Nanobody mutations against 6-carboxy-5,6,7,8-tetrahydropterin synthase

The target is bacterial 6-carboxy-5,6,7,8-tetrahydropterin synthase.

Target sequence: MPGKWKLTIAQEFSASHQLRNYCGKCENMHGHNFGVEVVVEGDTLDPEVQYLVDFKTLKGMTKSVLERLDHTHLNEVECFKEINPSSENLAMFIYRNLKAGMPENVSLVEVSVSENNTSKATYWEE

Starting nanobody, numbered sequentially along the chain: EVQLVESGGGLVEAGGSLRLSCVASGLTFDLADVAWFRQVPGQEREFVSHIFKFTGRTYYADSVKGRFTISRDNAKNAMYLQMNELKPDDTAVYYCAAGKFLVFPLDDPNEYDFWGQGTQVTVSS

This is the structural model for those sequences.
Amino acid sequence: MPGKWKLTIAQEFSASHQLRNYCGKCENMHGHNFGVEVVVEGDTLDPEVQYLVDFKTLKGMTKSVLERLDHTHLNEVECFKEINPSSENLAMFIYRNLKAGMPENVSLVEVSVSENNTSKATYWEE
Amino acid sequence: EVQLVESGGGLVEAGGSLRLSCVASGLTFDLADVAWFRQVPGQEREFVSHIFKFTGRTYYADSVKGRFTISRDNAKNAMYLQMNELKPDDTAVYYCAAGKFLVFPLDDPNEYDFWGQGTQVTVSS
């Protein structure tokens, strides 16, 4: 019976954002330390080292995406000039930028973004 | 200032091989993604191949799969395209391109931050 492994990493970045005025209450600029979780899975370990993928590799890839966002005002980042930098849209952005670079034996399961400890948005594609 | 310099182009007979090199200079950071594109006069740049820094995952255009191999040598800040079984249709100016960050989509030239000046590859029959 084939089993699978899931690996999860957590990263964070600091940025400010505004949710543009269609929501009425969230138009003031806020600074956040955004939490990011990335989940991958697979069933084939490296034959010598016996990891699915090196956690340092996953963290490095994720950091490369997050460096586009870190220490910015997200509303001024090109991809968020036309859509709000909500946790949902951040999760989708990060997911899409990570997917193609995954090793062949690894599938990207989901990406989650949180602004605080009580809520998070999770994006995935099937 | 970041500069990418290609070399290794030239004239080769059909069925022959060439190895293109691209050397990066002026970097204070590792490049995330590296790609090769090619261009025939009067046409848009065409995706050839891409390699990810972190995973080494490689992608190739269908027209070159099995004949071309992309690689990188981190110690030399160099990137290579080994081109085997060359055909006259491979004649083009070959450009290396790089992303400061991970690039998506891989085959969109507008997603790459840095470009070389190009090197001519001519394949004769």

All structures and outcomes here come from computation, not from measurement.

Does the p.Tyr59Trp mutant bind less well than the starting design?

Result: No, it is predicted to bind about as well. In CDR2, either ring rests against the target's helical Ala100 and hydrogen-bonds to its backbone. The binder's Arg57 loses its salt bridge to target Glu104, at no evident cost. The starting nanobody remains the working design.

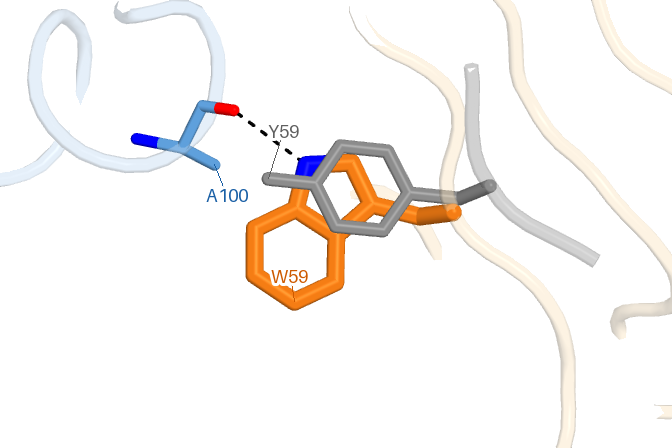
p.Tyr59Trp beside target Ala100, with the old side chain gray, the new one orange and target residues blue. Throughout, dashed lines are the polar contacts of just the one model drawn; only those that persist from model to model count as bonds in the text.

How does p.Phe52Arg + p.Leu102Tyr change binding?

Result: It severely erodes predicted binding. In the working design, Phe52 of CDR2 covers target Ala100 and Gly101, while Leu102 of CDR3 lies against target Met61, Ser64 and Val65. The mutant cannot be placed reliably. A charge on the first nonpolar patch or a bulky ring on the second could be responsible.

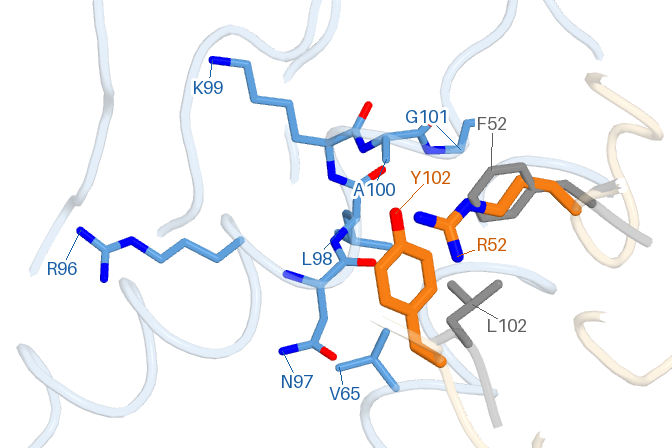
p.Phe52Arg + p.Leu102Tyr laid onto the earlier pose, with target Val65, Asn97, Ala100 and Gly101.

Is binding better after p.Phe101Leu, or not?

Result: Better, according to the prediction. Leucine at this CDR3 position touches the target's helical Glu67 and Arg68, as phenylalanine did, and may fit their long side chains more comfortably. The gain comes even though binder Arg57 loses its salt bridge to target Glu104. This mutant becomes the working design.

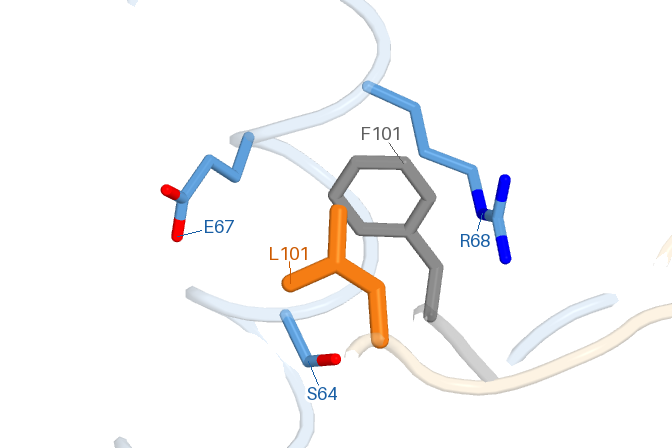
p.Phe101Leu with target Ser64, Glu67 and Arg68.

Is p.Leu101Arg + p.Phe104Pro an upgrade or a downgrade?

Result: A large predicted downgrade, with no dependable binding position. Arginine brings positive charge near target Arg68. Proline removes the CDR3 ring that lay against target Arg96 and Asn97, and it constrains the backbone. Either could be harmful, and neither is kept.

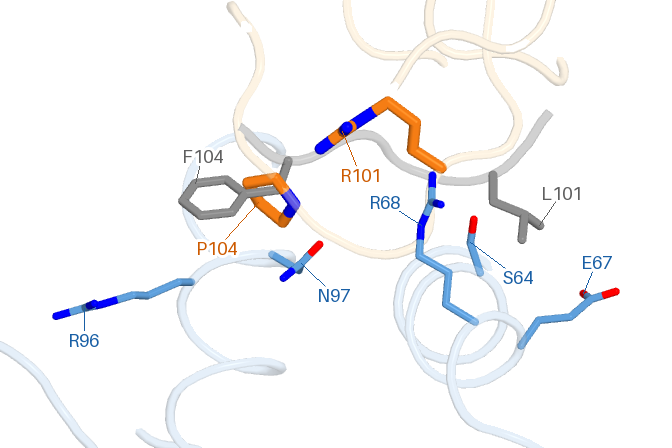
p.Leu101Arg + p.Phe104Pro laid onto the earlier pose, with target Glu67, Arg68, Arg96 and Asn97.

Does p.Glu111Arg make the binder less effective?

Result: Yes, far less effective in the model. Glu111 of CDR3 only grazes target Arg68, yet the mutant's placement becomes uncertain. Reversing the charge may turn attraction into repulsion, or unsettle the loop itself. Glutamate stays.

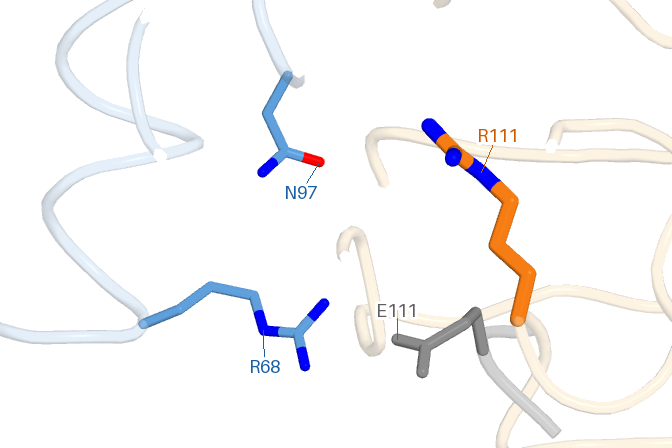
p.Glu111Arg with target Arg68 and Asn97.

Does p.Leu101Phe + p.Phe104Leu reduce affinity?

Result: Yes, predicted affinity falls sharply, and no convincing complex emerges. The pair restores the less favored phenylalanine beside target Glu67 and Arg68 while removing the ring from target Arg96 and Asn97. Moving aromatic bulk along CDR3 in this way apparently fails to preserve the fit.

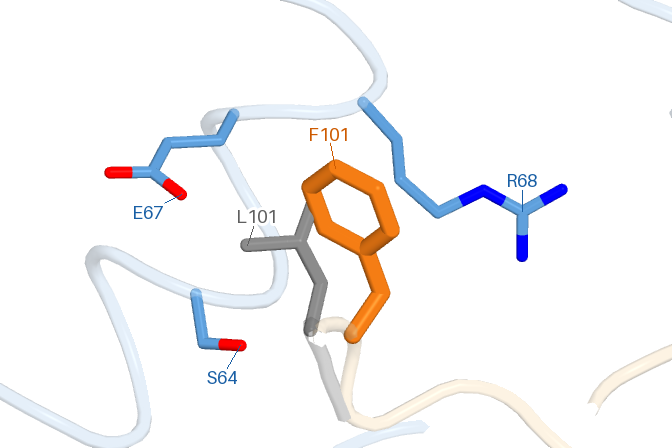
The p.Leu101Phe mutation with target Ser64, Glu67 and Arg68.

Does the p.Thr55Tyr + p.Leu101Ile mutant bind less well than the working design?

Result: Yes, it is expected to bind much less well, and its position is unresolved. Thr55 of CDR2 nestles against target Met61 and Pro103 and hydrogen-bonds to the backbone of target Gly101. Tyrosine may be too large there, although isoleucine's different branching beside target Glu67 and Arg68 could also matter.

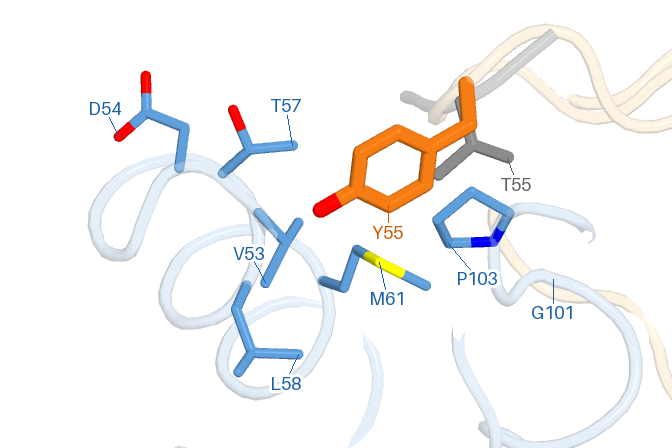
The p.Thr55Tyr mutation with nearby target residues including Met61, Gly101 and Pro103.

What does p.Lys53Gly + p.Tyr59Trp do to binding?

Result: It greatly boosts predicted binding. The contacts do not explain why: CDR2 position 53 has no lasting hold on the target before or after, and Trp59 repeats tyrosine's interactions with target Ala100. Since tryptophan alone changed little earlier, glycine may help by letting the loop settle, but it is not tested separately. Both mutations join Leu101 in the working design.

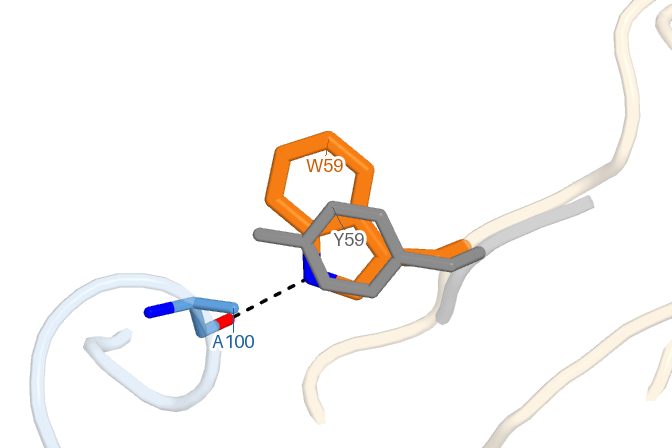
The p.Tyr59Trp mutation next to target Ala100.

Is binding better after p.Leu101Ile + p.Phe104His, or not?

Result: No, it is predicted to be worse. Ile101 gives up leucine's packing against target Glu67 and Arg68, instead touching Ser64 and making a backbone hydrogen bond to Arg68. His104 stays against target Arg96 and Asn97 and bonds to the Arg96 backbone. However, binder Phe54 loses target Ser64, and binder Leu102 loses both its hydrogen bond to Ser64 and its contact with Val65. The new bonds seem not to repay these losses.

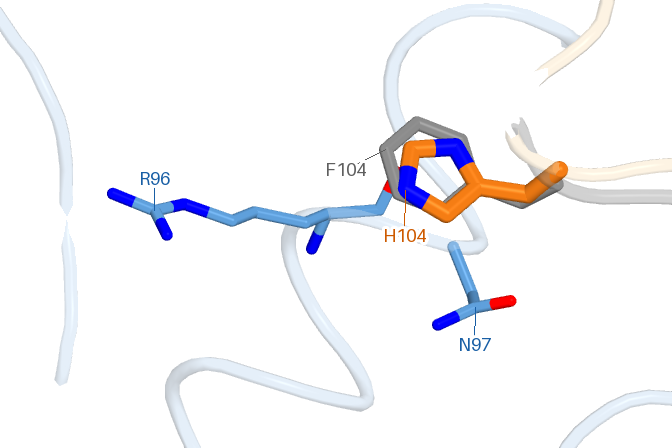
The p.Phe104His mutation with target Arg96 and Asn97.

Is p.Arg57Asn + p.Phe104Gly an upgrade or a downgrade?

Result: A steep computed downgrade, without a trustworthy binding arrangement. Arg57 of CDR2 reaches a target loop, hydrogen-bonding to the Met102 backbone and lying against Glu104. Asparagine may be too short to do this, while glycine leaves no side chain to cover target Arg96 and Asn97. Their separate costs are unknown.

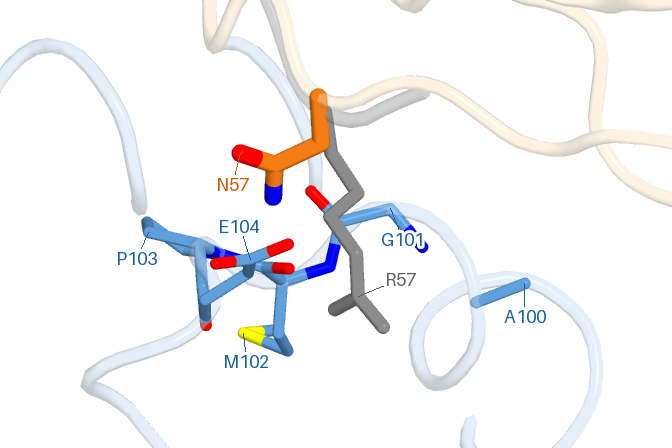
The p.Arg57Asn mutation laid onto the earlier pose, with target Met102, Pro103 and Glu104.

Does p.Leu106Met make the binder less effective?

Result: No, it is about equally effective in the prediction. Both residues at this CDR3 position merely brush target Ala100, so a similar nonpolar side chain probably changes little. The working design keeps leucine.

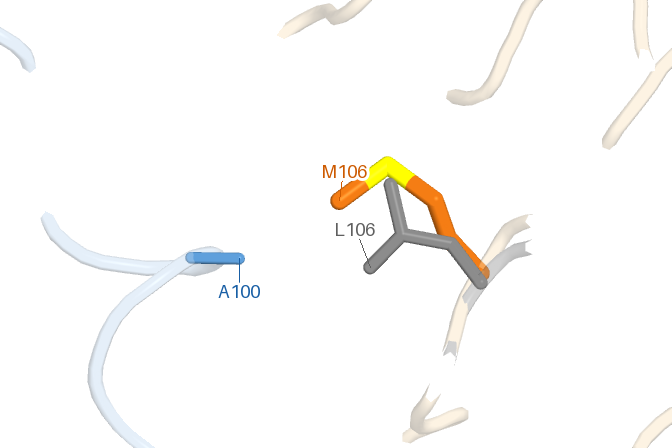
p.Leu106Met near target Ala100.

Does p.Phe104Leu reduce affinity?

Result: Yes, modelled affinity drops steeply. Leucine still touches target Asn97 but no longer reaches Arg96. Binder Leu101 also loses target Glu67, and binder Leu102 loses target Val65 and its hydrogen bond to Ser64. This suggests that the phenylalanine ring positions a whole stretch of CDR3, and its loss may account for much of the earlier decline with p.Leu101Phe + p.Phe104Leu.

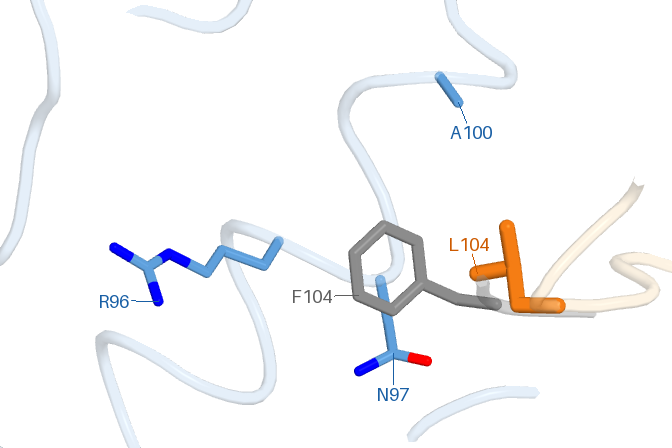
p.Phe104Leu with target Arg96, Asn97 and Ala100.

Does the p.Phe52Asn + p.Phe104Leu mutant bind less well than the working design?

Result: Yes, far less well by prediction, and it cannot be positioned with any certainty. The binder loses the rings covering target Ala100 and Gly101 and target Arg96 and Asn97. Leu104 is already costly alone, so the effect of the small, polar Asn52 is unclear.

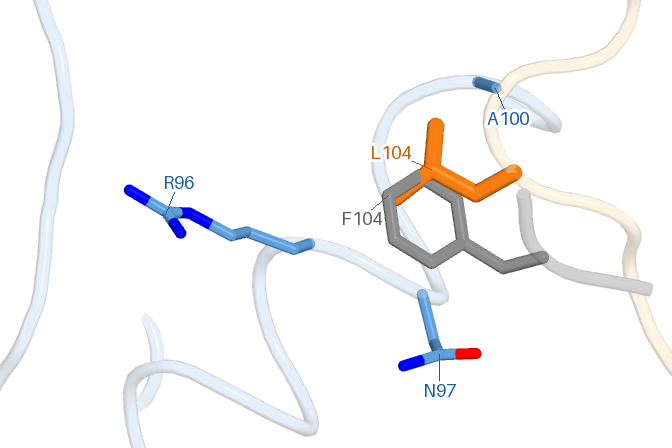
The p.Phe104Leu mutation beside target Arg96, Asn97 and Ala100.

How does p.Phe52His change binding?

Result: It strongly erodes computed binding, leaving the complex ill defined. Target Ala100 and Gly101 offer a shallow surface with little side-chain bulk, which a broad hydrophobic ring can cover. Histidine is also aromatic, but probably too small and polar for the job. Phe52 stays.

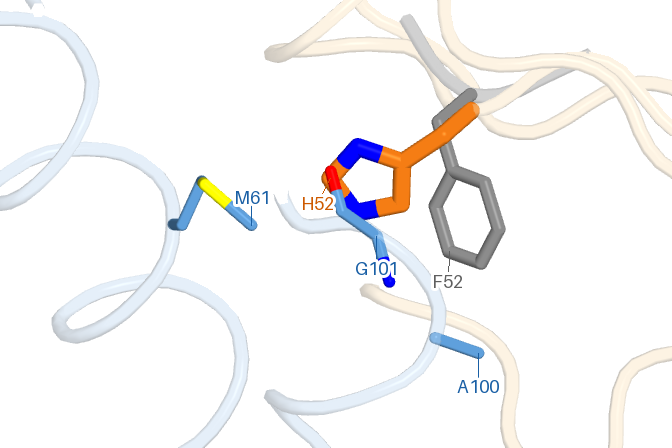
p.Phe52His laid onto the earlier pose, with target Met61, Ala100 and Gly101.

Is binding better after p.Trp59Phe + p.Leu101Met, or not?

Result: No, it is predicted to be much worse, with no reliable placement. Unlike tryptophan or tyrosine, phenylalanine has no side-chain donor for the backbone of target Ala100. Methionine puts a more flexible chain against target Glu67 and Arg68. The missing hydrogen bond is a plausible cause, but the pair cannot establish it.

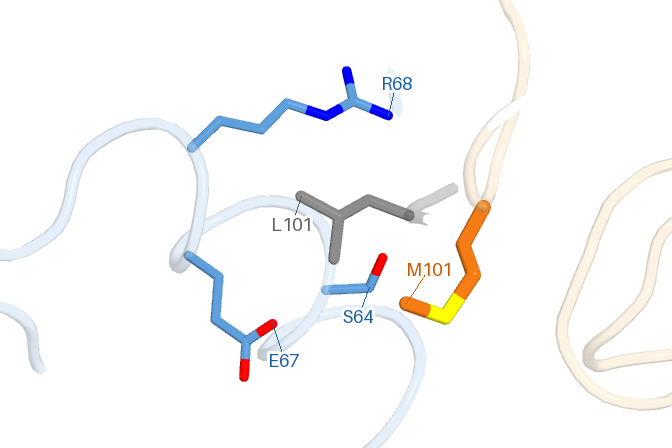
The p.Leu101Met mutation with target Ser64, Glu67 and Arg68.

Is p.Leu102Phe an upgrade or a downgrade?

Result: A large predicted downgrade. Phenylalanine keeps leucine's contacts with target Met61 and Val65 and its backbone hydrogen bond to Ser64. It adds packing against target Ser64 and Asn97 and a backbone bond to Arg68, while binder Phe104 gains a backbone bond to target Arg68 and touches Ala100. These additions do not explain the decline, though the larger ring may strain the fit.

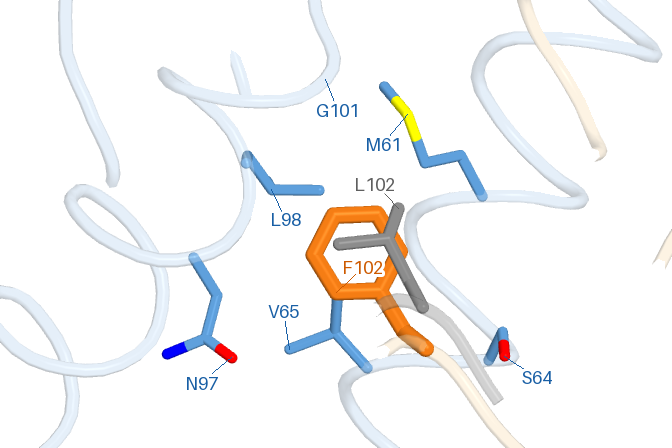
p.Leu102Phe with target Met61, Ser64, Val65 and Asn97.

The best design overall carries p.Lys53Gly + p.Tyr59Trp + p.Phe101Leu. It is predicted to bind far better than the start, with moderate confidence in the modelled interface.

Final sequence: EVQLVESGGGLVEAGGSLRLSCVASGLTFDLADVAWFRQVPGQEREFVSHIFGFTGRTWYADSVKGRFTISRDNAKNAMYLQMNELKPDDTAVYYCAAGKLLVFPLDDPNEYDFWGQGTQVTVSS

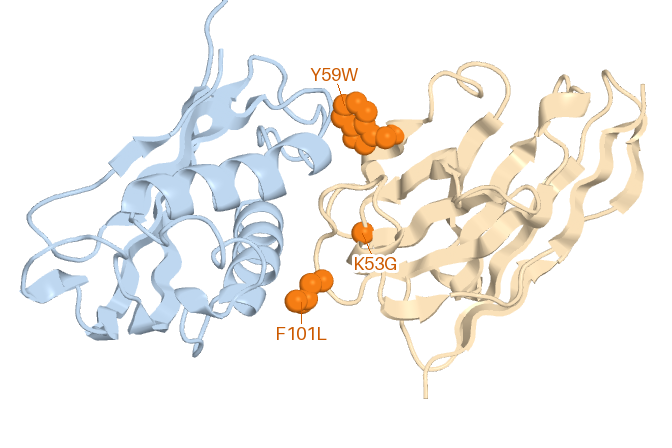
The final complex, with the target pale blue, the binder pale orange and side chains that differ from the start as orange spheres.

What does this target want from a binder?

In CDR2, the predictions favor Phe52 as a hydrophobic cover for target Ala100 and Gly101, and Gly53 together with Trp59, whose ring can hydrogen-bond to the target's Ala100 backbone. The best design also retains Phe54 against target Gly60, Met61 and Ser64, a compact Thr55 bonding to target Gly101, and a long Arg57 reaching target Met102, although none is varied alone.

In CDR3, they favor leucine at 101 against target Glu67 and Arg68, leucine at 102 against target Met61 and Val65, and phenylalanine at 104 against target Arg96 and Asn97. Binder position 106 accepts leucine or methionine.

They argue against a polar replacement for binder Phe52, a bulky ring at 102, a smaller side chain at 104, and arginine in place of Glu111 near target Arg68. Additional contacts do not by themselves improve predicted binding.